Biochemist: The target is a DUF5678 domain-containing protein: MDAVPAVNKERLVAQGEALYQQRLKSQLDPTYHGQIVAIEVESGDYFIGKSVTEAARKAREKYPEKVFYFVKIGFPAVHVRR

The starting binder is an antibody Fv, numbered sequentially along each chain: VH: QVQLQQSRAELARPGASVKMSCKASGYTSDILTIQWVKQRPGQALEWIGYIDITNGNTKNNQKFKDKATLTADKSSSTAYMQLSSLTSDDSAVYYCARLGAGLNYWGQGTTLTVSS VL: DIVLTQSPAILSVTPGDSVSLSCRASQSVDISLHWYQQRSHESPRLLITYATVLRSGIPSRFSGNGSGTDFTLNINSVETEDFGMYFCQQEYNNQYTFGGGTKLEIK

Modelled complex:
């Protein structure tokens, strides 16, 4: 079973990527280069960790029922996770 | 729910400065970015700039770089905007708004009147 | 700098009419465009984010479409509480400029 709700995955990726590229990248790179940011796209909140697991843990603590967009800061890799 | 409470209306003379405030409450986020927006009577909204209350990072619209200075006090969750060298063109309502997905929460506005 | 041009400047309608409000960007802003409503003597409120996403609590008669440079806010069957000003705002490259607005008024 996918970790991402199939209905809204494309929308979440588009919104998360827009928020990262237009708002967050200039704030977080190079300071947090190579770290993971988890983005909650409705609130605009983000959570930084040294791993996807750490960023996800912080994000789920604040938003236990949301899905997050994950970016490795300074890299094009993206993830969507609950 | 996020609430933004702005300071009272201001009356000022040309050439003076004023400092208005925007106090945030009811938020659950560790990140709090406040945008400032100008609106003259009957006119469009103008973006002035933003400040992240948590770390002090700012960005100004280039039009307002010499007019508006944005500061914050993290301990009181309050953003401030100082407007300098006032002219009648500065007479407007000034809003603060929280930046989430768009400007999702707005203060009530602070009216500034600049007259001789 | 990105300029947002809204048209028409004024739109006069009867309640029950369906309308479309235009916002055109001077260069692409991808999907990073938001719509706001401002009723007389009120603060603005957010309607639509990222061109198409209706904010929770906003009536479903509001919808948005577009990407790049051409964006539309649609109101199906205008109600009396819908009269007021409508603004678009772009969020591209840490810039947050507004369009000039469209006044929706009763005919």
């Amino acid at each position: 079973m996918d970790a991402v709700p199939a209905v809204n995955k494309e929308r979440l990726v588009a919104q998360g990527e827009a928020l990262y590229q237009q708002r967050l990248k200039s704030q977080l790179d190079p300071t947090y280069h190579g770290q993971i940011v988890a983005i909650e796209v409705e609130s605009g909140d983000y959570f930084i960790g040294k791993s996807v697991t750490e960023a996800a843990r912080k994000a789920r603590e604040k938003y236990p029922e949301k899905v997050f967009y994950f970016v490795k800061i300074g890299f094009p890799a993206v993830h969507v996770r609950r | 729910q996020v609430q933004l409470q702005q300071s009272r209306a201001e009356l000022a003379r040309p050439g003076a400065s004023v400092k208005m405030s925007c106090k945030a409450s009811g938020y659950t986020s560790d990140i709090l970015t406040i945008q400032w927006v100008k609106q003259r009577p009957g006119q469009a909204l103008e973006w002035i700039g933003y400040i992240d209350i948590t770390n002090g990072n700012t960005k100004n619209n280039q039009k307002f770089k010499d007019k508006a200075t944005l500061t914050a006090d993290k301990s009181s969750s309050t953003a401030y905007m100082q407007l300098s060298s006032l002219t009648s063109d500065d007479s407007a309502v000034y809003y603060c708004a929280r930046l989430g997905a768009g400007l999702n929460y707005w203060g009530q506005g602070t009216t500034l009147t600049v007259s001789s | 700098d990105i300029v947002l041009t809204q048209s028409p400047a004024i739109l006069s309608v009867t309640p029950g009419d369906s309308v479309s409000l235009s916002c055109r960007a001077s260069q692409s802003v991808d999907i990073s465009l938001h719509w706001y409503q401002q009723r007389s003597h009120e603060s603005p409120r957010l309607l639509i984010t990222y061109a198409t996403v209706l904010r929770s609590g906003i009536p479903s008669r509001f919808s948005g479409n577009g990407s790049g440079t051409d964006f539309t806010l649609n109101i199906n069957s205008v109600e009396t509480e819908d009269f007021g000003m409508y603004f678009c705002q772009q969020e591209y490259n840490n810039q947050y400029t507004f369009g000039g607005g469209t006044k929706l008024e009763i005919k």

How does it sit?

Structural biologist: The light chain lies along a target helix, with Ile31 and Tyr50 against Ala18 and CDR-L3 around Gln22. Light Glu91 forms a salt bridge with target Arg23, and heavy Arg98 another with Asp45 on a strand. All structures and outcomes here are model predictions, untested by experiment. The starting design is our first reference.

Biochemist: Will histidine in place of heavy Tyr50, with arginine in place of heavy Gly100, let the binder engage more strongly?

Structural biologist: No, far less strongly, by prediction. Gly100 in CDR-H3 had a backbone hydrogen bond to target Arg23, while Tyr50 in CDR-H2 grazed Gln27. No reliable pose emerges, but a bulky cation beside Arg23 is a plausible problem.

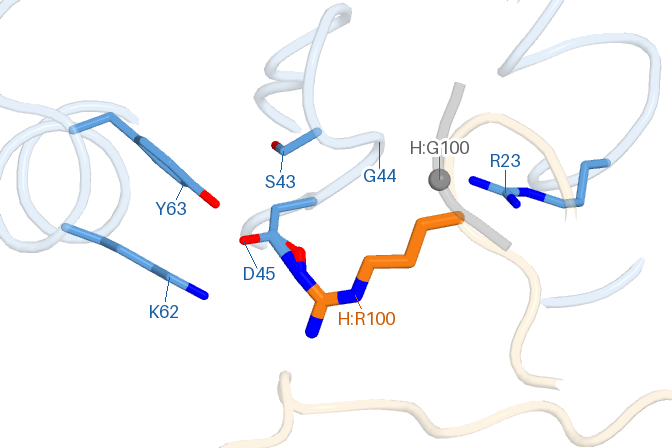
Arginine in place of heavy Gly100 near target Arg23 and Asp45, with the old side chain gray, the new orange and the target blue. Each close-up shows one of several predicted models, with close polar atoms joined by dashes; some don't hold up in repeat predictions, and the text doesn't count them.

Biochemist: How do you rate proline in place of heavy Thr28, with alanine in place of heavy Gly100, for affinity?

Structural biologist: Negative, the model suggests. In CDR-H1, proline only brushes target Lys62, which threonine rested against. Alanine keeps the Arg23 bond and adds contact with Gly44, so the cost may lie in looser Lys62 packing or stiffer loops.

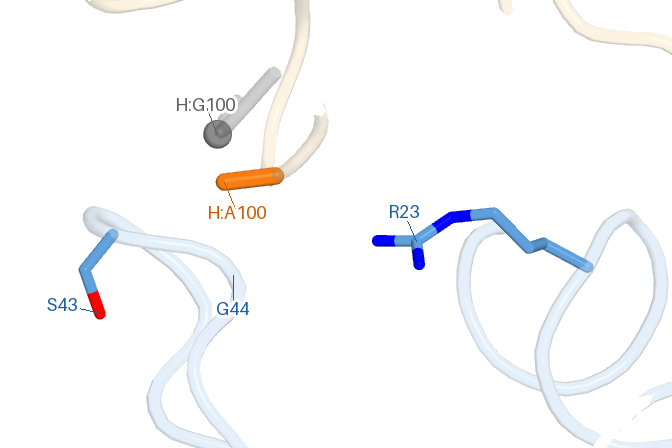
Alanine in place of heavy Gly100, with target Arg23, Ser43 and Gly44.

Biochemist: Would serine in place of heavy Gly100, with valine in place of heavy Ala101, bind weaker or stronger than the reference?

Structural biologist: Much weaker, in the prediction. Serine retains the Arg23 bond and adds one to target Ser43's backbone. Valine presses against Ser43 and Gly44, which alanine only skimmed. These added contacts don't explain the loss; perhaps CDR-H3 is crowded.

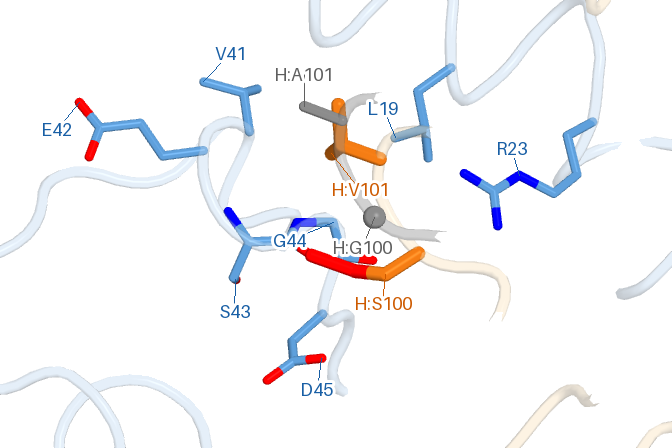
Serine and valine in place of heavy Gly100 and Ala101, near target Arg23, Ser43 and Gly44.

Biochemist: Does leucine in place of heavy Arg98, with tryptophan in place of light Val53, weaken the interaction?

Structural biologist: Yes, it is predicted to weaken greatly, with no dependable pose. Leucine cannot make CDR-H3's salt bridge to target Asp45, and tryptophan adds bulk in CDR-L2 where valine just reached Arg11 and Gln15.

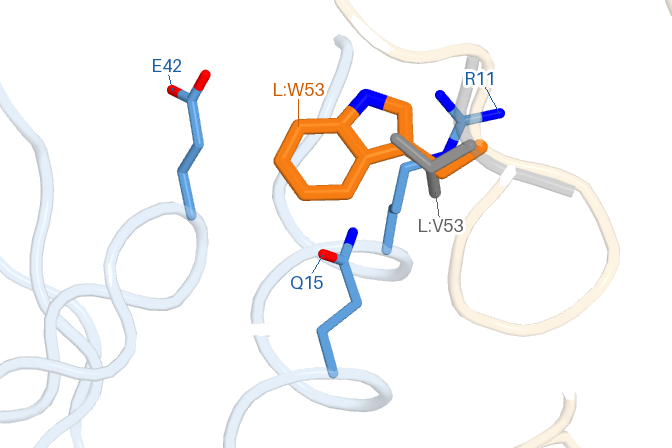
Tryptophan in place of light Val53, overlaid on the reference pose near target Arg11 and Gln15.

Biochemist: What is your estimate for methionine in place of heavy Arg98, with serine in place of light Asn93?

Structural biologist: It weakens binding sharply, by this estimate, and the pose is uncertain. Asn93 bonded to target Gln22 through its backbone, which serine could also do. That makes the lost charge opposite Asp45 the likelier cause.

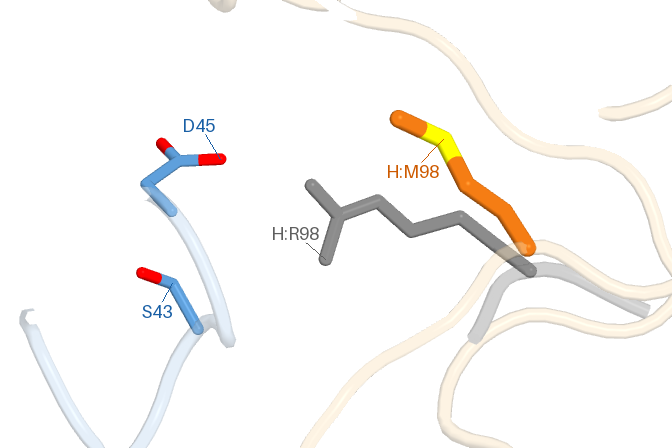
Methionine in place of heavy Arg98, overlaid on the reference pose beside target Ser43 and Asp45.

Biochemist: Will glutamine in place of light Ser32, with serine in place of light Tyr50, give stronger engagement?

Structural biologist: No, the model expects it to be far weaker and finds no convincing pose. Tyr50 in CDR-L2 covered target Gln15 and Ala18, a surface too broad for serine. Glutamine may also crowd CDR-L1, where Ser32 grazed Ala18 and Gln22.

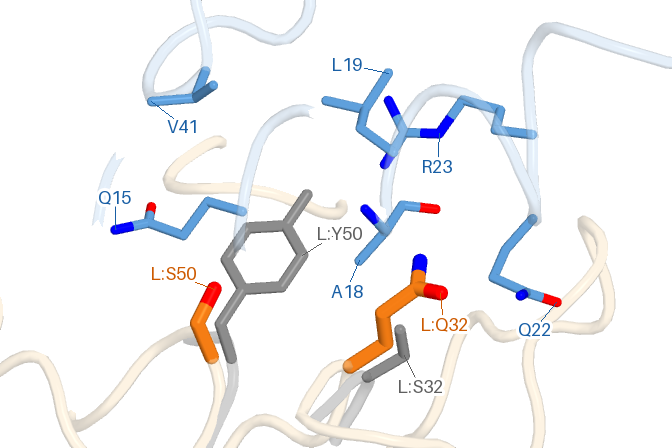
Glutamine and serine in place of light Ser32 and Tyr50, overlaid on the reference pose near target Gln15, Ala18 and Gln22.

Biochemist: Is lysine in place of heavy Arg98, with histidine in place of heavy Gly100, positive, negative or null?

Structural biologist: Strongly negative for predicted affinity, with no trustworthy pose. Lysine keeps the charge that faced target Asp45 but lacks arginine's forked, hydrogen-bonding tip. Histidine adds a ring beside Arg23, though, so lysine alone can't be blamed.

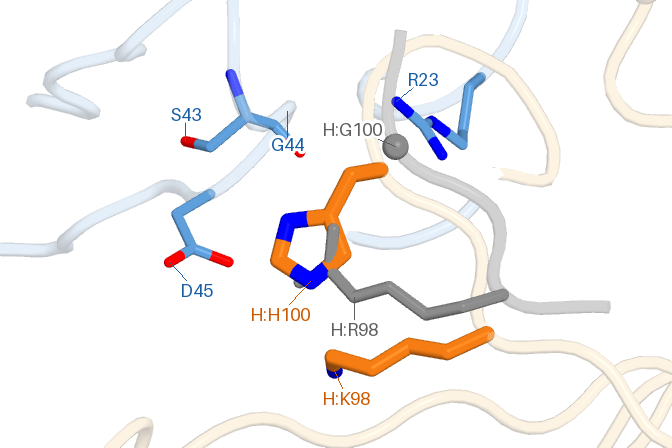
Lysine and histidine in place of heavy Arg98 and Gly100, near target Arg23 and Asp45.

Biochemist: Would alanine in place of heavy Asp52, with serine in place of light Tyr92, bind weaker or stronger?

Structural biologist: Stronger, by prediction, so this becomes the reference. In CDR-L3, serine hydrogen-bonds to target Gln22 where tyrosine lay against it, and light Glu91 now touches Gln22 too. Heavy position 52 in CDR-H2 has no lasting contact either way, though the gain could come from either change.

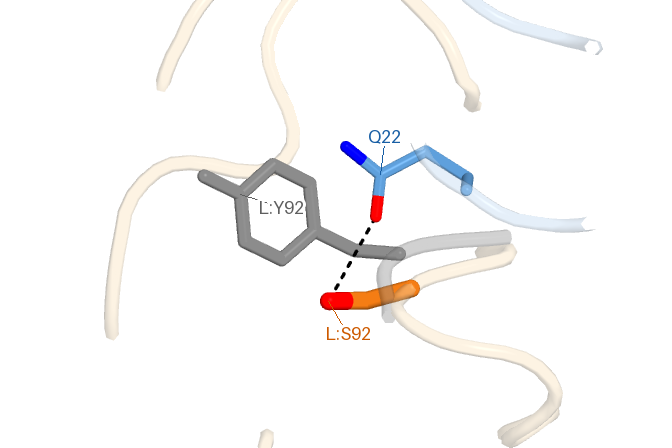
Serine in place of light Tyr92, beside target Gln22.

Biochemist: Does serine in place of light Val53, with tyrosine in place of light Ser92, weaken the interaction?

Structural biologist: No, the modelled interaction tightens, and this is the new reference. Ser53 hydrogen-bonds to target Gln15, which valine hardly reached; a hydroxyl seems suited to that polar spot. Tyr92 again rests on Gln22, displacing neither of the loop's neighbouring positions from the interface, although light Glu91 loses its Gln22 contact and light Asn94 trades a bond to Arg23 for one to Gln27. Ser92 is evidently dispensable.

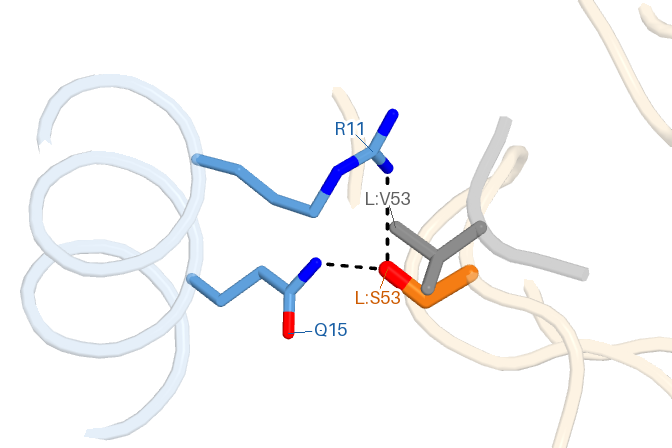
Serine in place of light Val53, with target Arg11 and Gln15.

Biochemist: What do you estimate for phenylalanine in place of heavy Leu99, with histidine in place of light Asn93?

Structural biologist: It weakens binding, by this estimate. Phenylalanine lies against target Arg23 as leucine did, adding a backbone bond, and histidine keeps the backbone bond to Gln22. Light Asn94 loses its Gln27 bond, so the larger rings may shift the loops.

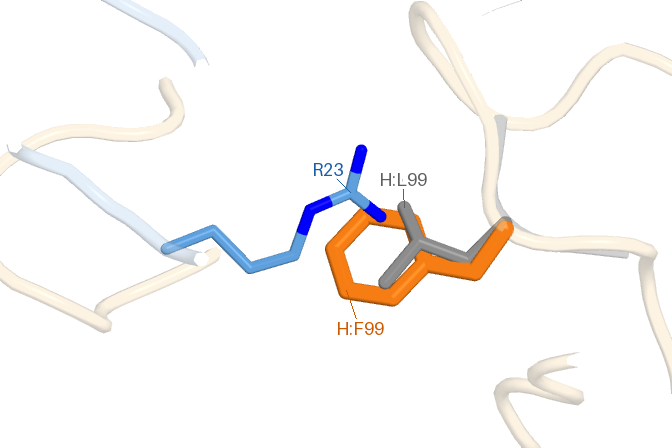
Phenylalanine in place of heavy Leu99, beside target Arg23.

Biochemist: Will methionine in place of heavy Tyr50, with valine in place of light Ser53, engage the target more strongly?

Structural biologist: No, far less strongly in the model. Heavy Tyr50 both leans on and hydrogen-bonds to target Gln27 in the reference; methionine scarcely reaches it. Valine meets Arg11 but cannot bond to Gln15, and light Asn94 lets go of Ser26 and Gln27. These polar losses probably add up.

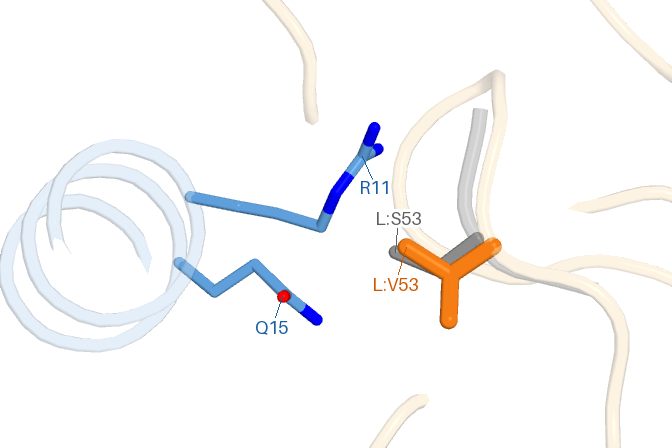
Valine in place of light Ser53, with target Arg11 and Gln15.

Biochemist: How do you rate glutamine in place of light Tyr50, with isoleucine in place of light Asn94?

Structural biologist: Heavily negative for computed affinity, and the pose is unresolved. Glutamine lacks the flat ring that covered target Gln15 and Ala18, and isoleucine's side chain cannot replace asparagine's hydrogen bonding around Ser26 and Gln27.

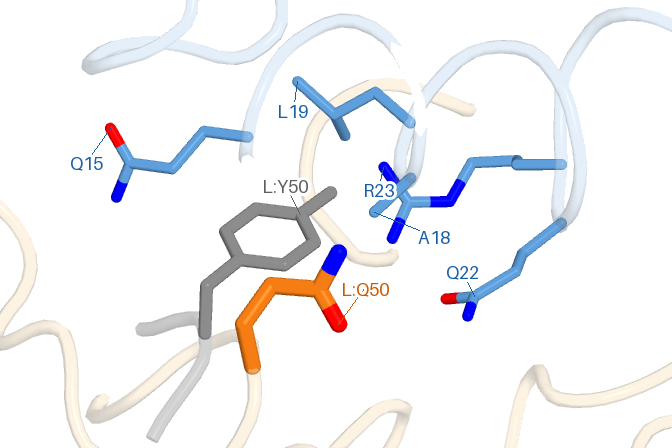
Glutamine in place of light Tyr50, near target Gln15 and Ala18.

Biochemist: Would glutamate in place of light Ser53, with threonine in place of light Asn94, bind weaker or stronger?

Structural biologist: Much weaker, the model expects, without a settled pose. Both are polar, but glutamate may be too long for serine's bond to target Gln15. Branched threonine may fit poorly where Asn94 held Gln22, Ser26 and Gln27.

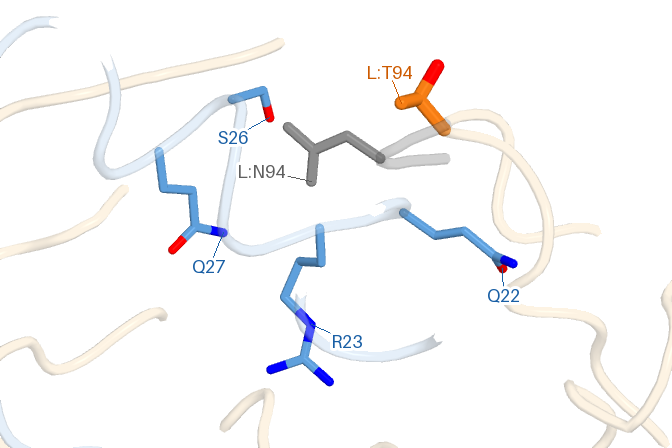
Threonine in place of light Asn94, near target Gln22, Ser26 and Gln27.

Biochemist: Does glycine in place of both heavy Tyr50 and heavy Ala101 weaken the interaction?

Structural biologist: Yes, severely, by prediction. Position 50 loses target Gln27, and position 101's backbone bond moves from Ser43 to Glu42. Heavy Asn104 releases Ser43, and light Asn94 releases Gln22 and Ser26. New bonds from heavy Arg98 to Ser43 and light Ser56 to Glu42 apparently cannot compensate.

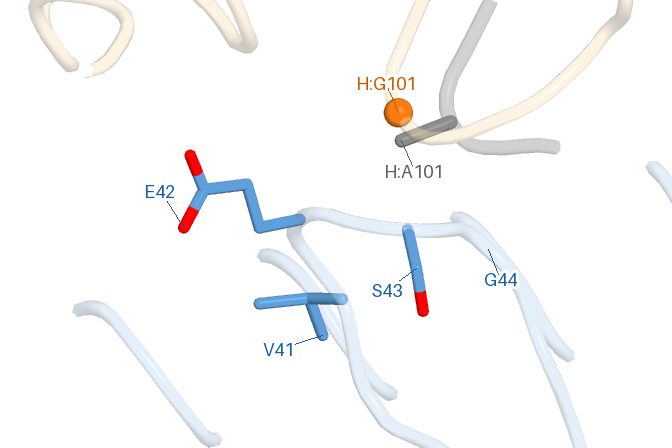
Glycine in place of heavy Ala101, with target Glu42 and Ser43.

Biochemist: What is your estimate for phenylalanine in place of heavy Tyr50, with asparagine in place of light Ile31?

Structural biologist: It weakens binding greatly, by this estimate, leaving no credible pose. Phenylalanine lacks the hydroxyl for bonding to target Gln27. Asparagine puts a polar group in CDR-L1 where isoleucine covered Ala14, Gln15 and Ala18, a largely nonpolar patch. Either could matter.

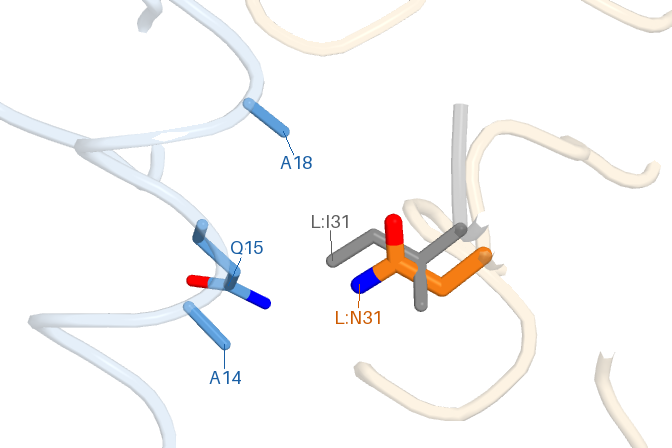
Asparagine in place of light Ile31, with target Ala14, Gln15 and Ala18.

Biochemist: Will alanine in place of heavy Thr28, with aspartate in place of light Asn94, give stronger engagement?

Structural biologist: Yes, stronger in the prediction, making this the reference. Alanine nestles against target Lys62 and Tyr63, whereas threonine by now only grazed Lys62. Aspartate, shaped like asparagine, keeps the Gln22 backbone bond and the Gln27 bond but drops Ser26. Closer CDR-H1 packing may help, though the changes aren't separated.

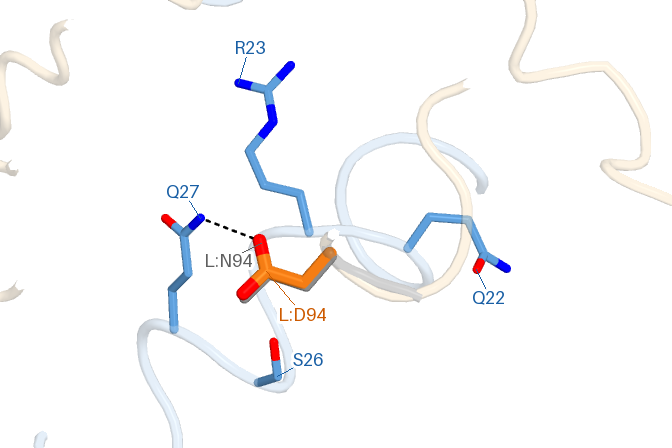
Aspartate in place of light Asn94, near target Gln22, Ser26 and Gln27.

Biochemist: Which design is best overall?

Structural biologist: That last variant, predicted to bind far better than the start and with a confidently modelled interface. It carries heavy Ala28 and Ala52, and light Ser53 and Asp94: VH: QVQLQQSRAELARPGASVKMSCKASGYASDILTIQWVKQRPGQALEWIGYIAITNGNTKNNQKFKDKATLTADKSSSTAYMQLSSLTSDDSAVYYCARLGAGLNYWGQGTTLTVSS VL: DIVLTQSPAILSVTPGDSVSLSCRASQSVDISLHWYQQRSHESPRLLITYATSLRSGIPSRFSGNGSGTDFTLNINSVETEDFGMYFCQQEYNDQYTFGGGTKLEIK

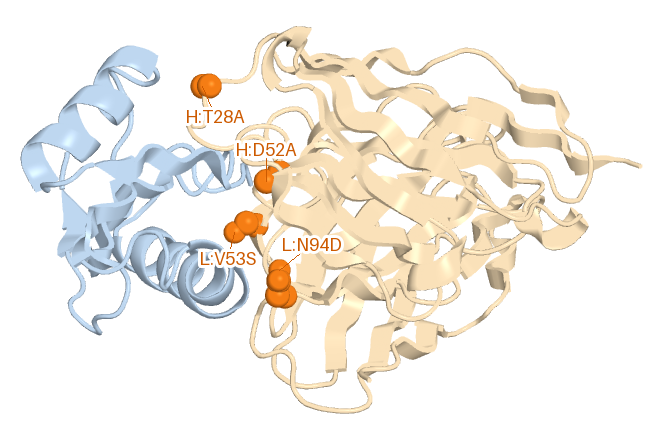
The final complex, with the target pale blue, the binder pale orange and side chains differing from the start as orange spheres.

Biochemist: What does this target want from a binder?

Structural biologist: Changes came in pairs, so individual preferences are inferences. On the helix, the predictions favor nonpolar light Ile31 and aromatic light Tyr50 over Ala18, and small, polar light Ser53 by Arg11 and Gln15. Target Arg23 takes light Glu91 and heavy Leu99, while Gln27 suits heavy Tyr50 and aspartate or asparagine at light 94.

Across the site, they favor heavy Arg98 opposite Asp45, heavy Asp30 opposite Lys58, and compact heavy Ala28 against Lys62 and Tyr63. Heavy Gly100 and Ala101 bond through their backbones to Arg23 and Ser43. The predictions argue against enlarging those two residues, replacing Arg98 or either Tyr50, and putting branched isoleucine or threonine at light 94.